Self-Test: What Makes a Helical Minibinder Fit a Biotin/Lipoyl Carrier Domain

The surface in question is one face of a bacterial biotin/lipoyl-binding carrier protein. Its centre is the stretch M36, K37, M38, E39, I40, P41, I42, V43, where greasy side chains alternate with charged or polar ones. Around it lie acidic residues (E8, E45, E63), the hydrophobic L9, V46 and W70, and the basic K3. In domains of this family, the lysine between two methionines, here K37, is typically the one that carries the cofactor.

Target sequence: MSKTLHTELAASVFKIHVSPGDRLDAGDTVATLESMKMEIPIVAEVACRIDEILVEEGDIVDEGDAVARWSGC

The binder is a 73-residue minibinder that covers this face with two helices. Helix 1 supplies R4, V7, R8, Y11, F14, L15, I19, A22, I25, N26 and D29. Helix 2 supplies N52, N55, K58, L59, R65 and K69.

Starting binder sequence: GPSRREVRRRYLKFLIRPIEKAIIINIEDFILQYRLYRRYGAEKHKRETKQNALNIPKLIKAYYRIRRKLAEL

Each round applies one or two mutations to the incumbent, the best design so far; a mutation is carried forward only if the result ranks better. All structures and effects here come from computed interface scores, not from experiments, so whether any of these designs really binds is unknown. Try to answer each question before reading on.

Round 1 changes one residue on each helix of the starting design. Briefly: F14L + N55L and binding?

Prediction: Impairs it, by a wide margin, so the incumbent stays. In the incumbent, F14 rests against the target's P41 and N55 against its M36. With both leucines in place, the modelled complex is too uncertain to read new contacts. Losing the aromatic ring that meets P41 may matter, but the pair cannot show which mutation does the harm.

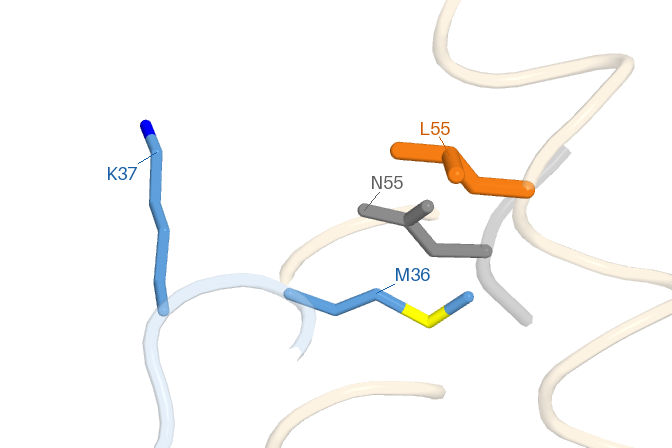
Close-up of N55L, with the old side chain in gray, the new one in orange and target residues M36 and K37 in blue. Throughout, dashed lines are the polar contacts of just the one model drawn; some don't hold up in repeat predictions, and the text doesn't count them.

Round 2 turns to helix 2. Which direction does the affinity for the target move with L59F?

Prediction: Downward, and the incumbent is kept. L59 sits against two target methionines, M36 and M38. The model with phenylalanine gives no reliable view of what replaces those contacts. A plausible reason is size: the bulkier ring may not fit where leucine does.

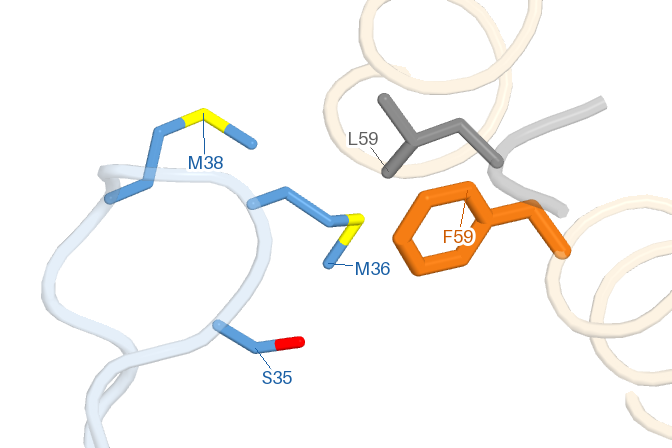
Close-up of L59F, showing the side chain before and after the change beside target residues S35, M36 and M38.

Round 3 moves to helix 1, near its start. Does R8H compromise recognition of the target?

Prediction: No, recognition is essentially unaffected, and with no gain the incumbent stays. R8 forms a salt bridge with the target's E8; H8 makes only faint contact with E8 and E45. Histidine is mostly uncharged at neutral pH, which probably explains the weaker contact, though here the loss costs little.

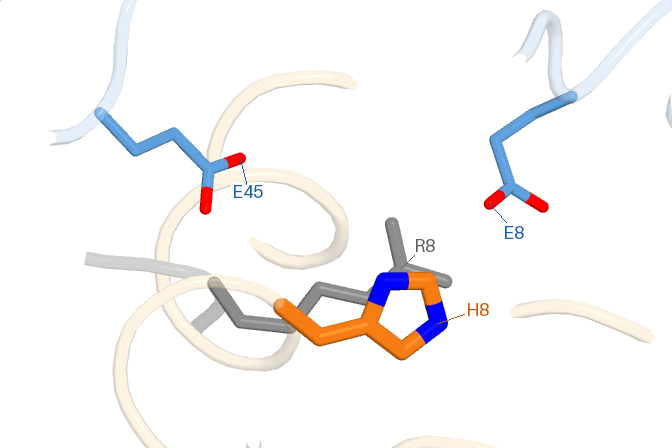
Close-up of R8H, with target residues E8 and E45.

Round 4 puts a tyrosine on each helix. Briefly: R8Y + I66Y and binding?

Prediction: Impairs it, severely, and the incumbent stays. R8 brings its salt bridge to the target's E8, while I66 only grazes that same glutamate. The new complex is not modelled confidently enough to trace either tyrosine. Tyrosine cannot supply arginine's positive charge, which may contribute, but the two mutations are not separated.

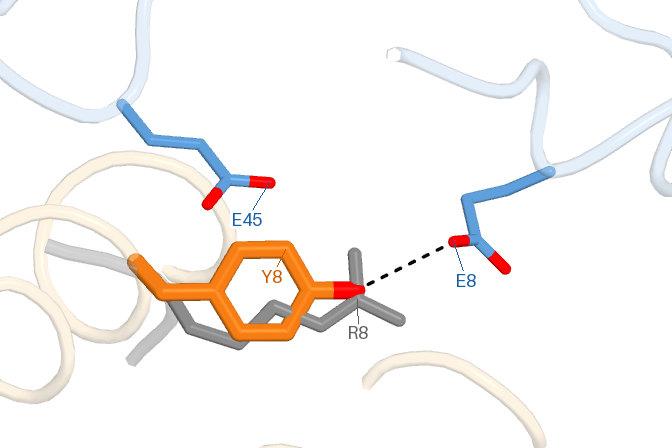
Close-up of R8Y, with target residues E8 and E45.

Round 5 pairs two helix 1 positions. Which direction does the affinity for the target move with Y11R + I25V?

Prediction: Downward, so the incumbent remains. Y11 hydrogen-bonds to the backbone of the target's P41 and packs against P41 and V43. R11 gives that up for salt bridges with E8 and E45. Meanwhile the binder's R4 loses its salt bridge with E45, R65 loses its hydrogen bond to the backbone of E8, and K69 switches its salt bridge from E8 to E63. V25 still touches K37, as I25 did. The new charge pairs seem not to repay what is lost, although the pair leaves each share open.

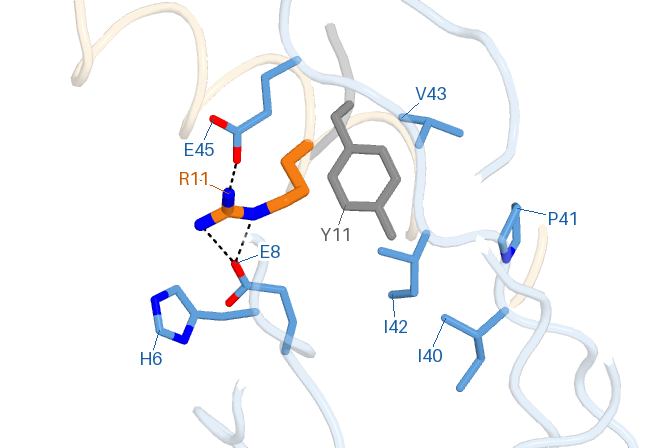
Close-up of Y11R from the pair with I25V, with target residues H6, E8, I40, P41, I42, V43 and E45.

Round 6 tests a polar residue in the second half of helix 1. Does N26R compromise recognition of the target?

Prediction: Yes, recognition is badly compromised, and the incumbent stays. N26 hydrogen-bonds to the backbone of the target's M36. The arginine model is too unsure to show any replacement. Arginine is larger and positively charged, an awkward addition so close to the target's K37, which is a likely reason.

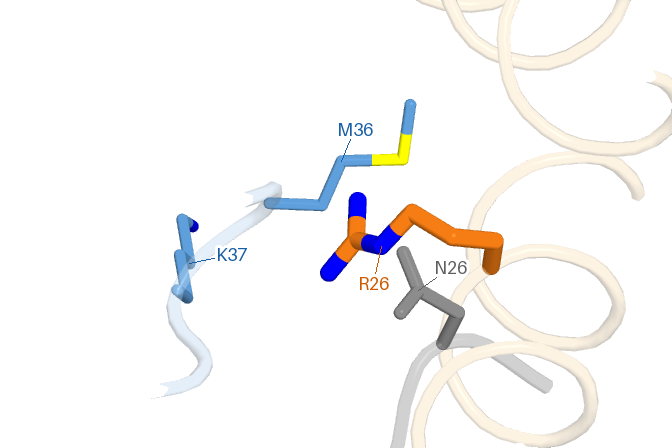
Close-up of N26R, with target residues M36 and K37.

Round 7 combines a charge with a larger hydrophobic residue on helix 1. Briefly: Y11R + A22M and binding?

Prediction: Impairs it, and the incumbent is unchanged. At stake are Y11's contacts with P41 and V43 and the small A22's contact with M38. The predicted complex is not settled enough to say where R11 or M22 goes. Losing the aromatic ring may be part of the cause, but this pair cannot assign blame.

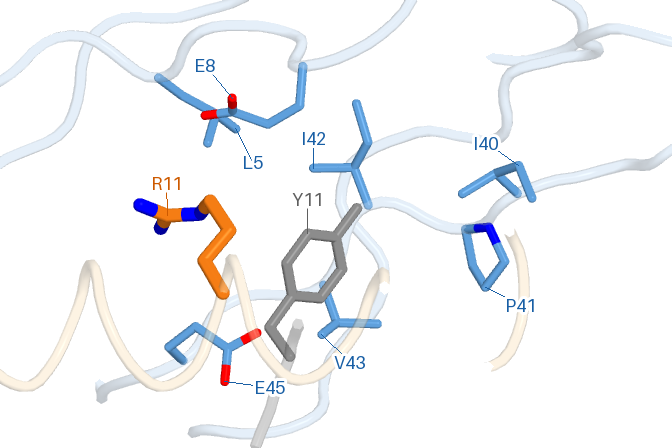
Close-up of Y11R from the pair with A22M, with target residues L5, E8, I40, P41, I42, V43 and E45.

Round 8 isolates one of those mutations. Which direction does the affinity for the target move with Y11R?

Prediction: Downward, even on its own, so the incumbent holds. R11 again forms salt bridges with the target's E8 and E45 and again leaves P41 and V43. R4 loses its salt bridge with E45, so one charge pair partly replaces another, while P2 gains contact with V46. The likeliest reading is that an aromatic residue suits the P41 and V43 patch better than a charged one.

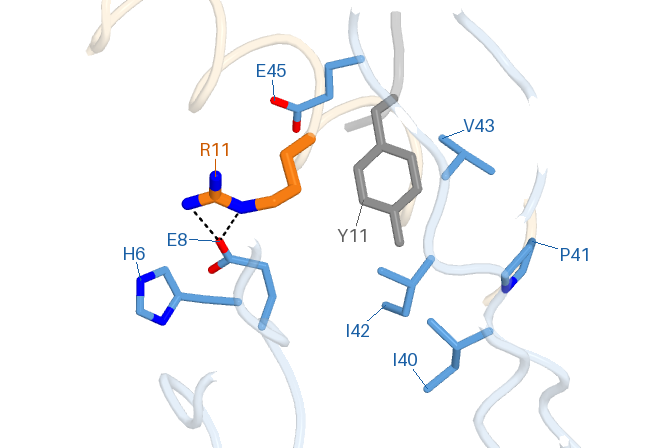
Close-up of Y11R alone, with target residues H6, E8, I40, P41, I42, V43 and E45.

Round 9 places a histidine on each helix. Does L12H + K69H compromise recognition of the target?

Prediction: Yes, recognition is compromised, and the incumbent stays. L12 only brushes the target's E8, whereas K69 forms a salt bridge with it. No dependable contacts can be read for either histidine. Swapping lysine for a mostly neutral side chain probably weakens the attraction to E8, but L12H may also contribute.

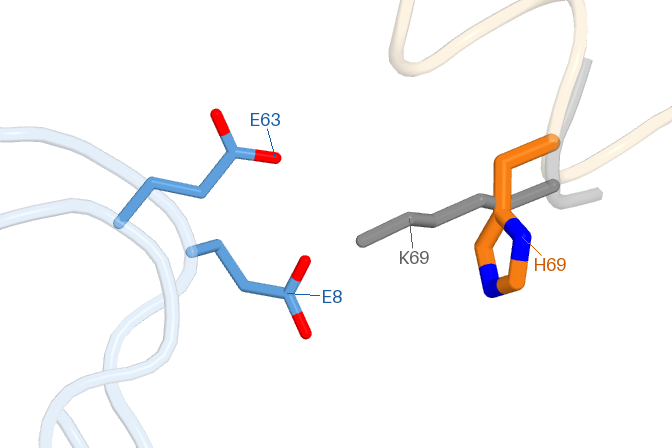
Close-up of K69H, with target residues E8 and E63.

Round 10 enlarges a small residue on helix 2. Briefly: A62L and binding?

Prediction: Improves it, and A62L is carried forward in a new incumbent. A62 scarcely reaches the target's L9, while L62 packs firmly against it. On helix 1, L15 and P18 also gain contact with I40. A larger hydrophobic side chain beside a target leucine is probably what helps.

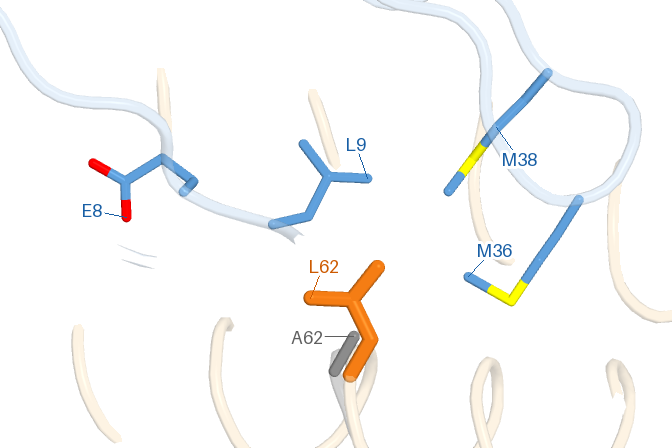
Close-up of A62L, with target residues E8, L9, M36 and M38.

Round 11 returns to position 8, now with L62 in place. Which direction does the affinity for the target move with R8N?

Prediction: Downward, and steeply, so the incumbent with L62 stays. R8's salt bridge with the target's E8 disappears, and N8 finds no steady partner. R4 also loses its packing on E45 and V46, and L15 its contact with I40. Asparagine is shorter and uncharged, so it probably cannot reach or attract the glutamate as arginine does.

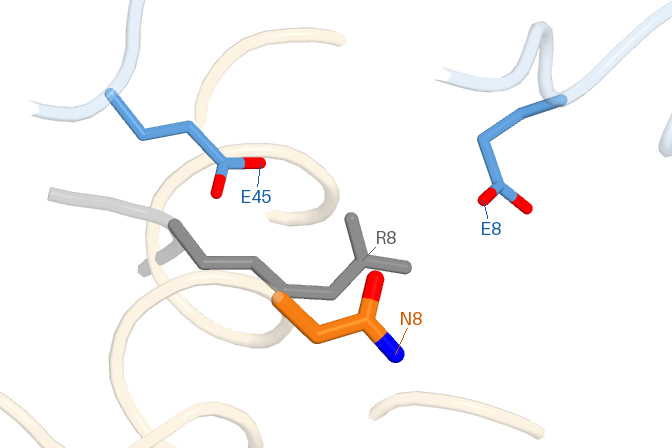
Close-up of R8N, with target residues E8 and E45.

Round 12 alters both helices. Does I25M + I66R compromise recognition of the target?

Prediction: Yes, heavily, and the incumbent is kept. I25 packs against the target's K37, and I66 lies at the fringe near E8. The model does not place M25 or R66 reliably, so the contacts offer no explanation, even though a positive charge near E8 might have looked attractive. Nor can the two mutations be told apart.

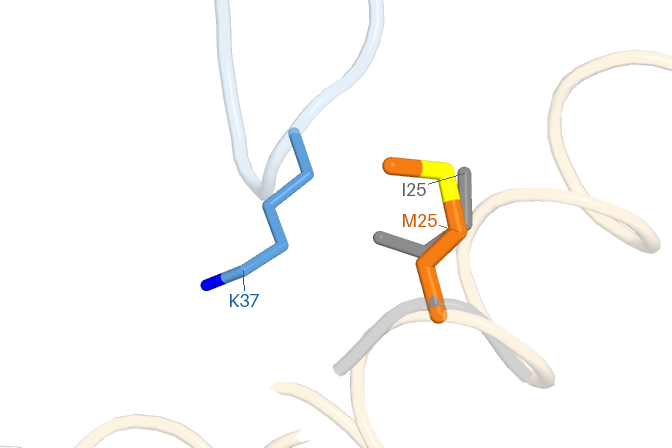
Close-up of I25M, with target residue K37.

Round 13 revisits helix 2. Briefly: L59M and binding?

Prediction: Impairs it, by a large margin, and the incumbent stays. M59 still packs on the target's M36 and M38, as L59 does. V7 even gains contact with A26, and R8 a salt bridge with E45, while P18 loses I40 and D29 loses its packing on K37. These modest exchanges do not really explain so large a drop.

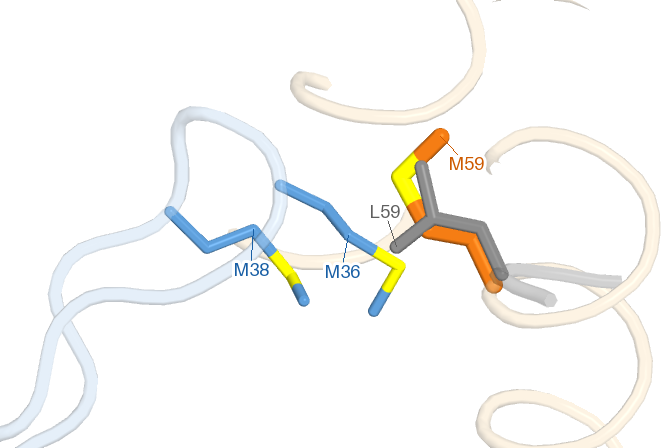
Close-up of L59M, with target residues M36 and M38.

Round 14 makes one side chain larger and another smaller. Which direction does the affinity for the target move with V7I + L59V?

Prediction: Downward, so the incumbent remains. I7 keeps V7's contact with the target's E45, but V59 holds only M36 and lets go of M38. R4 loses its packing on E45 and V46, and Y11 its packing on P41, while N26 gains contact with K37. Valine's shorter side chain probably explains the lost M38 contact, though V7I may share in the overall effect.

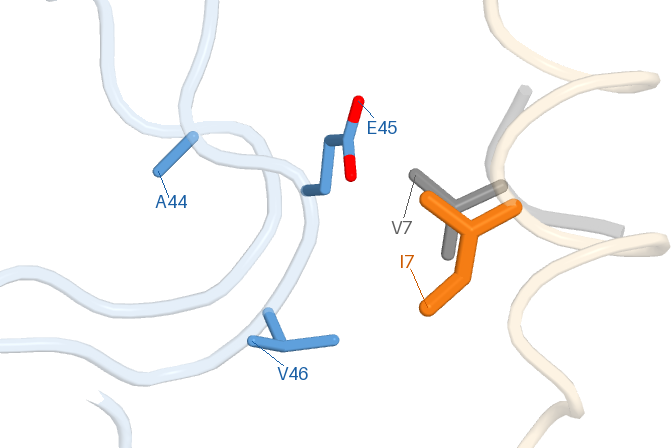
Close-up of V7I, with target residues A44, E45 and V46.

Round 15 repeats an earlier mutation on the incumbent that carries L62. Does R8H compromise recognition of the target?

Prediction: Yes, this time recognition is compromised, and the incumbent stays. The salt bridge from R8 to the target's E8 again gives way to slight contact with E8 and E45. L12 gains packing on E8, but R4 loses its packing on E45. The missing positive charge is the likely cause; why it costs more here than in the starting design is not clear from the contacts.

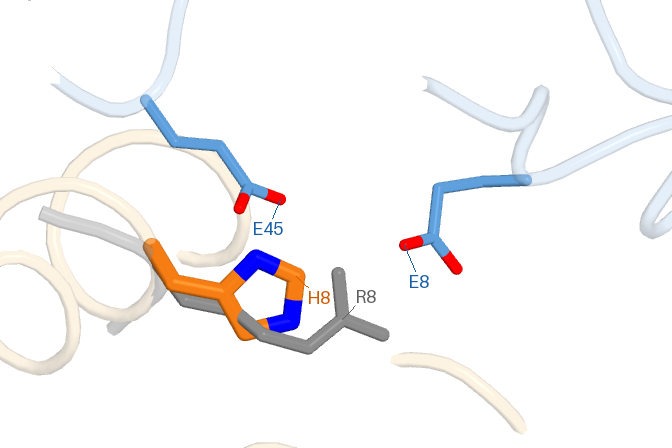
Close-up of R8H in the design carrying L62, with target residues E8 and E45.

Round 16 makes two subtle swaps, one on each helix. Briefly: L15I + N55D and binding?

Prediction: Improves it, and both mutations join L62 in a new incumbent. I15 keeps L15's contact with the target's I40 but drops the one with E8, and D55 still packs on M36. N26 gains a hydrogen bond to K37. A negative charge in the neighbourhood of K37 may be favourable, but the credit cannot be divided between the two.

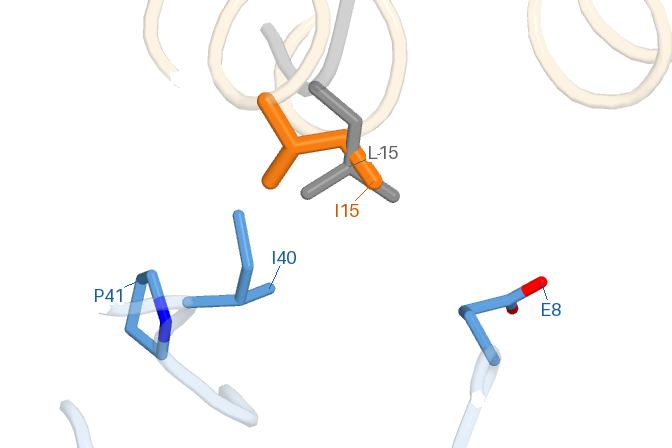
Close-up of L15I, with target residues E8, I40 and P41.

Round 17 alters a small residue on helix 1. Which direction does the affinity for the target move with A22H?

Prediction: Downward, by a lot, so the incumbent stands. H22 keeps A22's contact with the target's M38 and adds one with K37. In exchange, P18 loses I40, I25 loses K37, and N26 loses its hydrogen bond to the backbone of M36. The bulkier ring probably disturbs its neighbours in a place that suits a small residue.

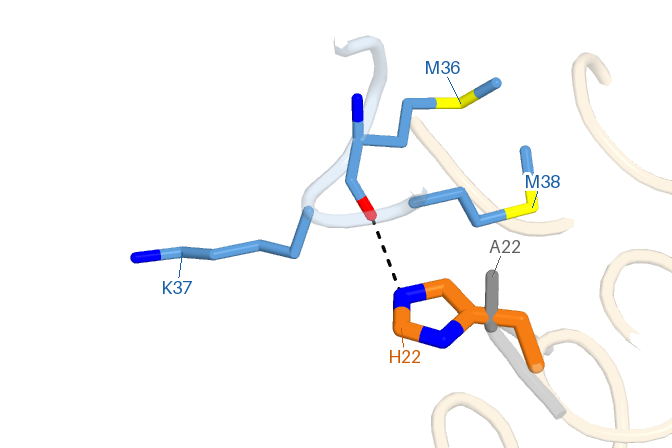
Close-up of A22H, with target residues M36, K37 and M38.

The overall best is therefore the incumbent from round 16, the starting design plus L15I + N55D + A62L. It is predicted to bind far better than the start.

Final binder sequence: GPSRREVRRRYLKFIIRPIEKAIIINIEDFILQYRLYRRYGAEKHKRETKQNALDIPKLIKLYYRIRRKLAEL

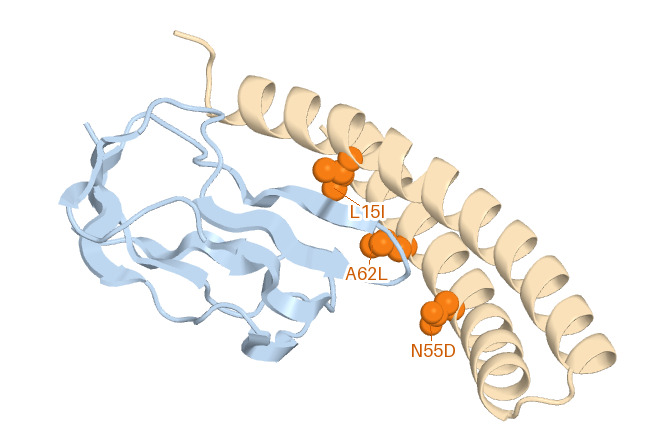
The whole final complex, with the target in pale blue, the binder in pale orange and the side chains that differ from the start as orange spheres.

What does this target want from a binder? The predictions favor a greasy core framed by well-placed charges. At position 11, keep the tyrosine: it packs on P41 and V43, and arginine alone does worse despite its new salt bridges. At position 59, keep leucine over M36 and M38; methionine alone and phenylalanine alone both rank lower, and valine does so alongside V7I. At position 62, fill the space next to L9 with leucine rather than alanine.

Around this core, the target's acidic residues call for positive side chains. Arginine at position 8 pairs with E8; asparagine is much worse, and histidine ranges from neutral to harmful depending on the incumbent. R65, paired with E63, and K69, paired with E8, fit the same pattern, though R65 is never mutated and K69 only alongside L12H. Near K37, the modelled contacts feature D29, E48 and N52, and N26 should stay, since arginine there is strongly unfavorable.

Avoid bulk at position 22, where histidine costs a great deal. Isoleucine at 15 and aspartate at 55 are favored as a pair, with their separate value unknown. Above all, do not judge a mutation by its new contact alone: Y11R and A22H each gain one and still rank lower, because other contacts are lost.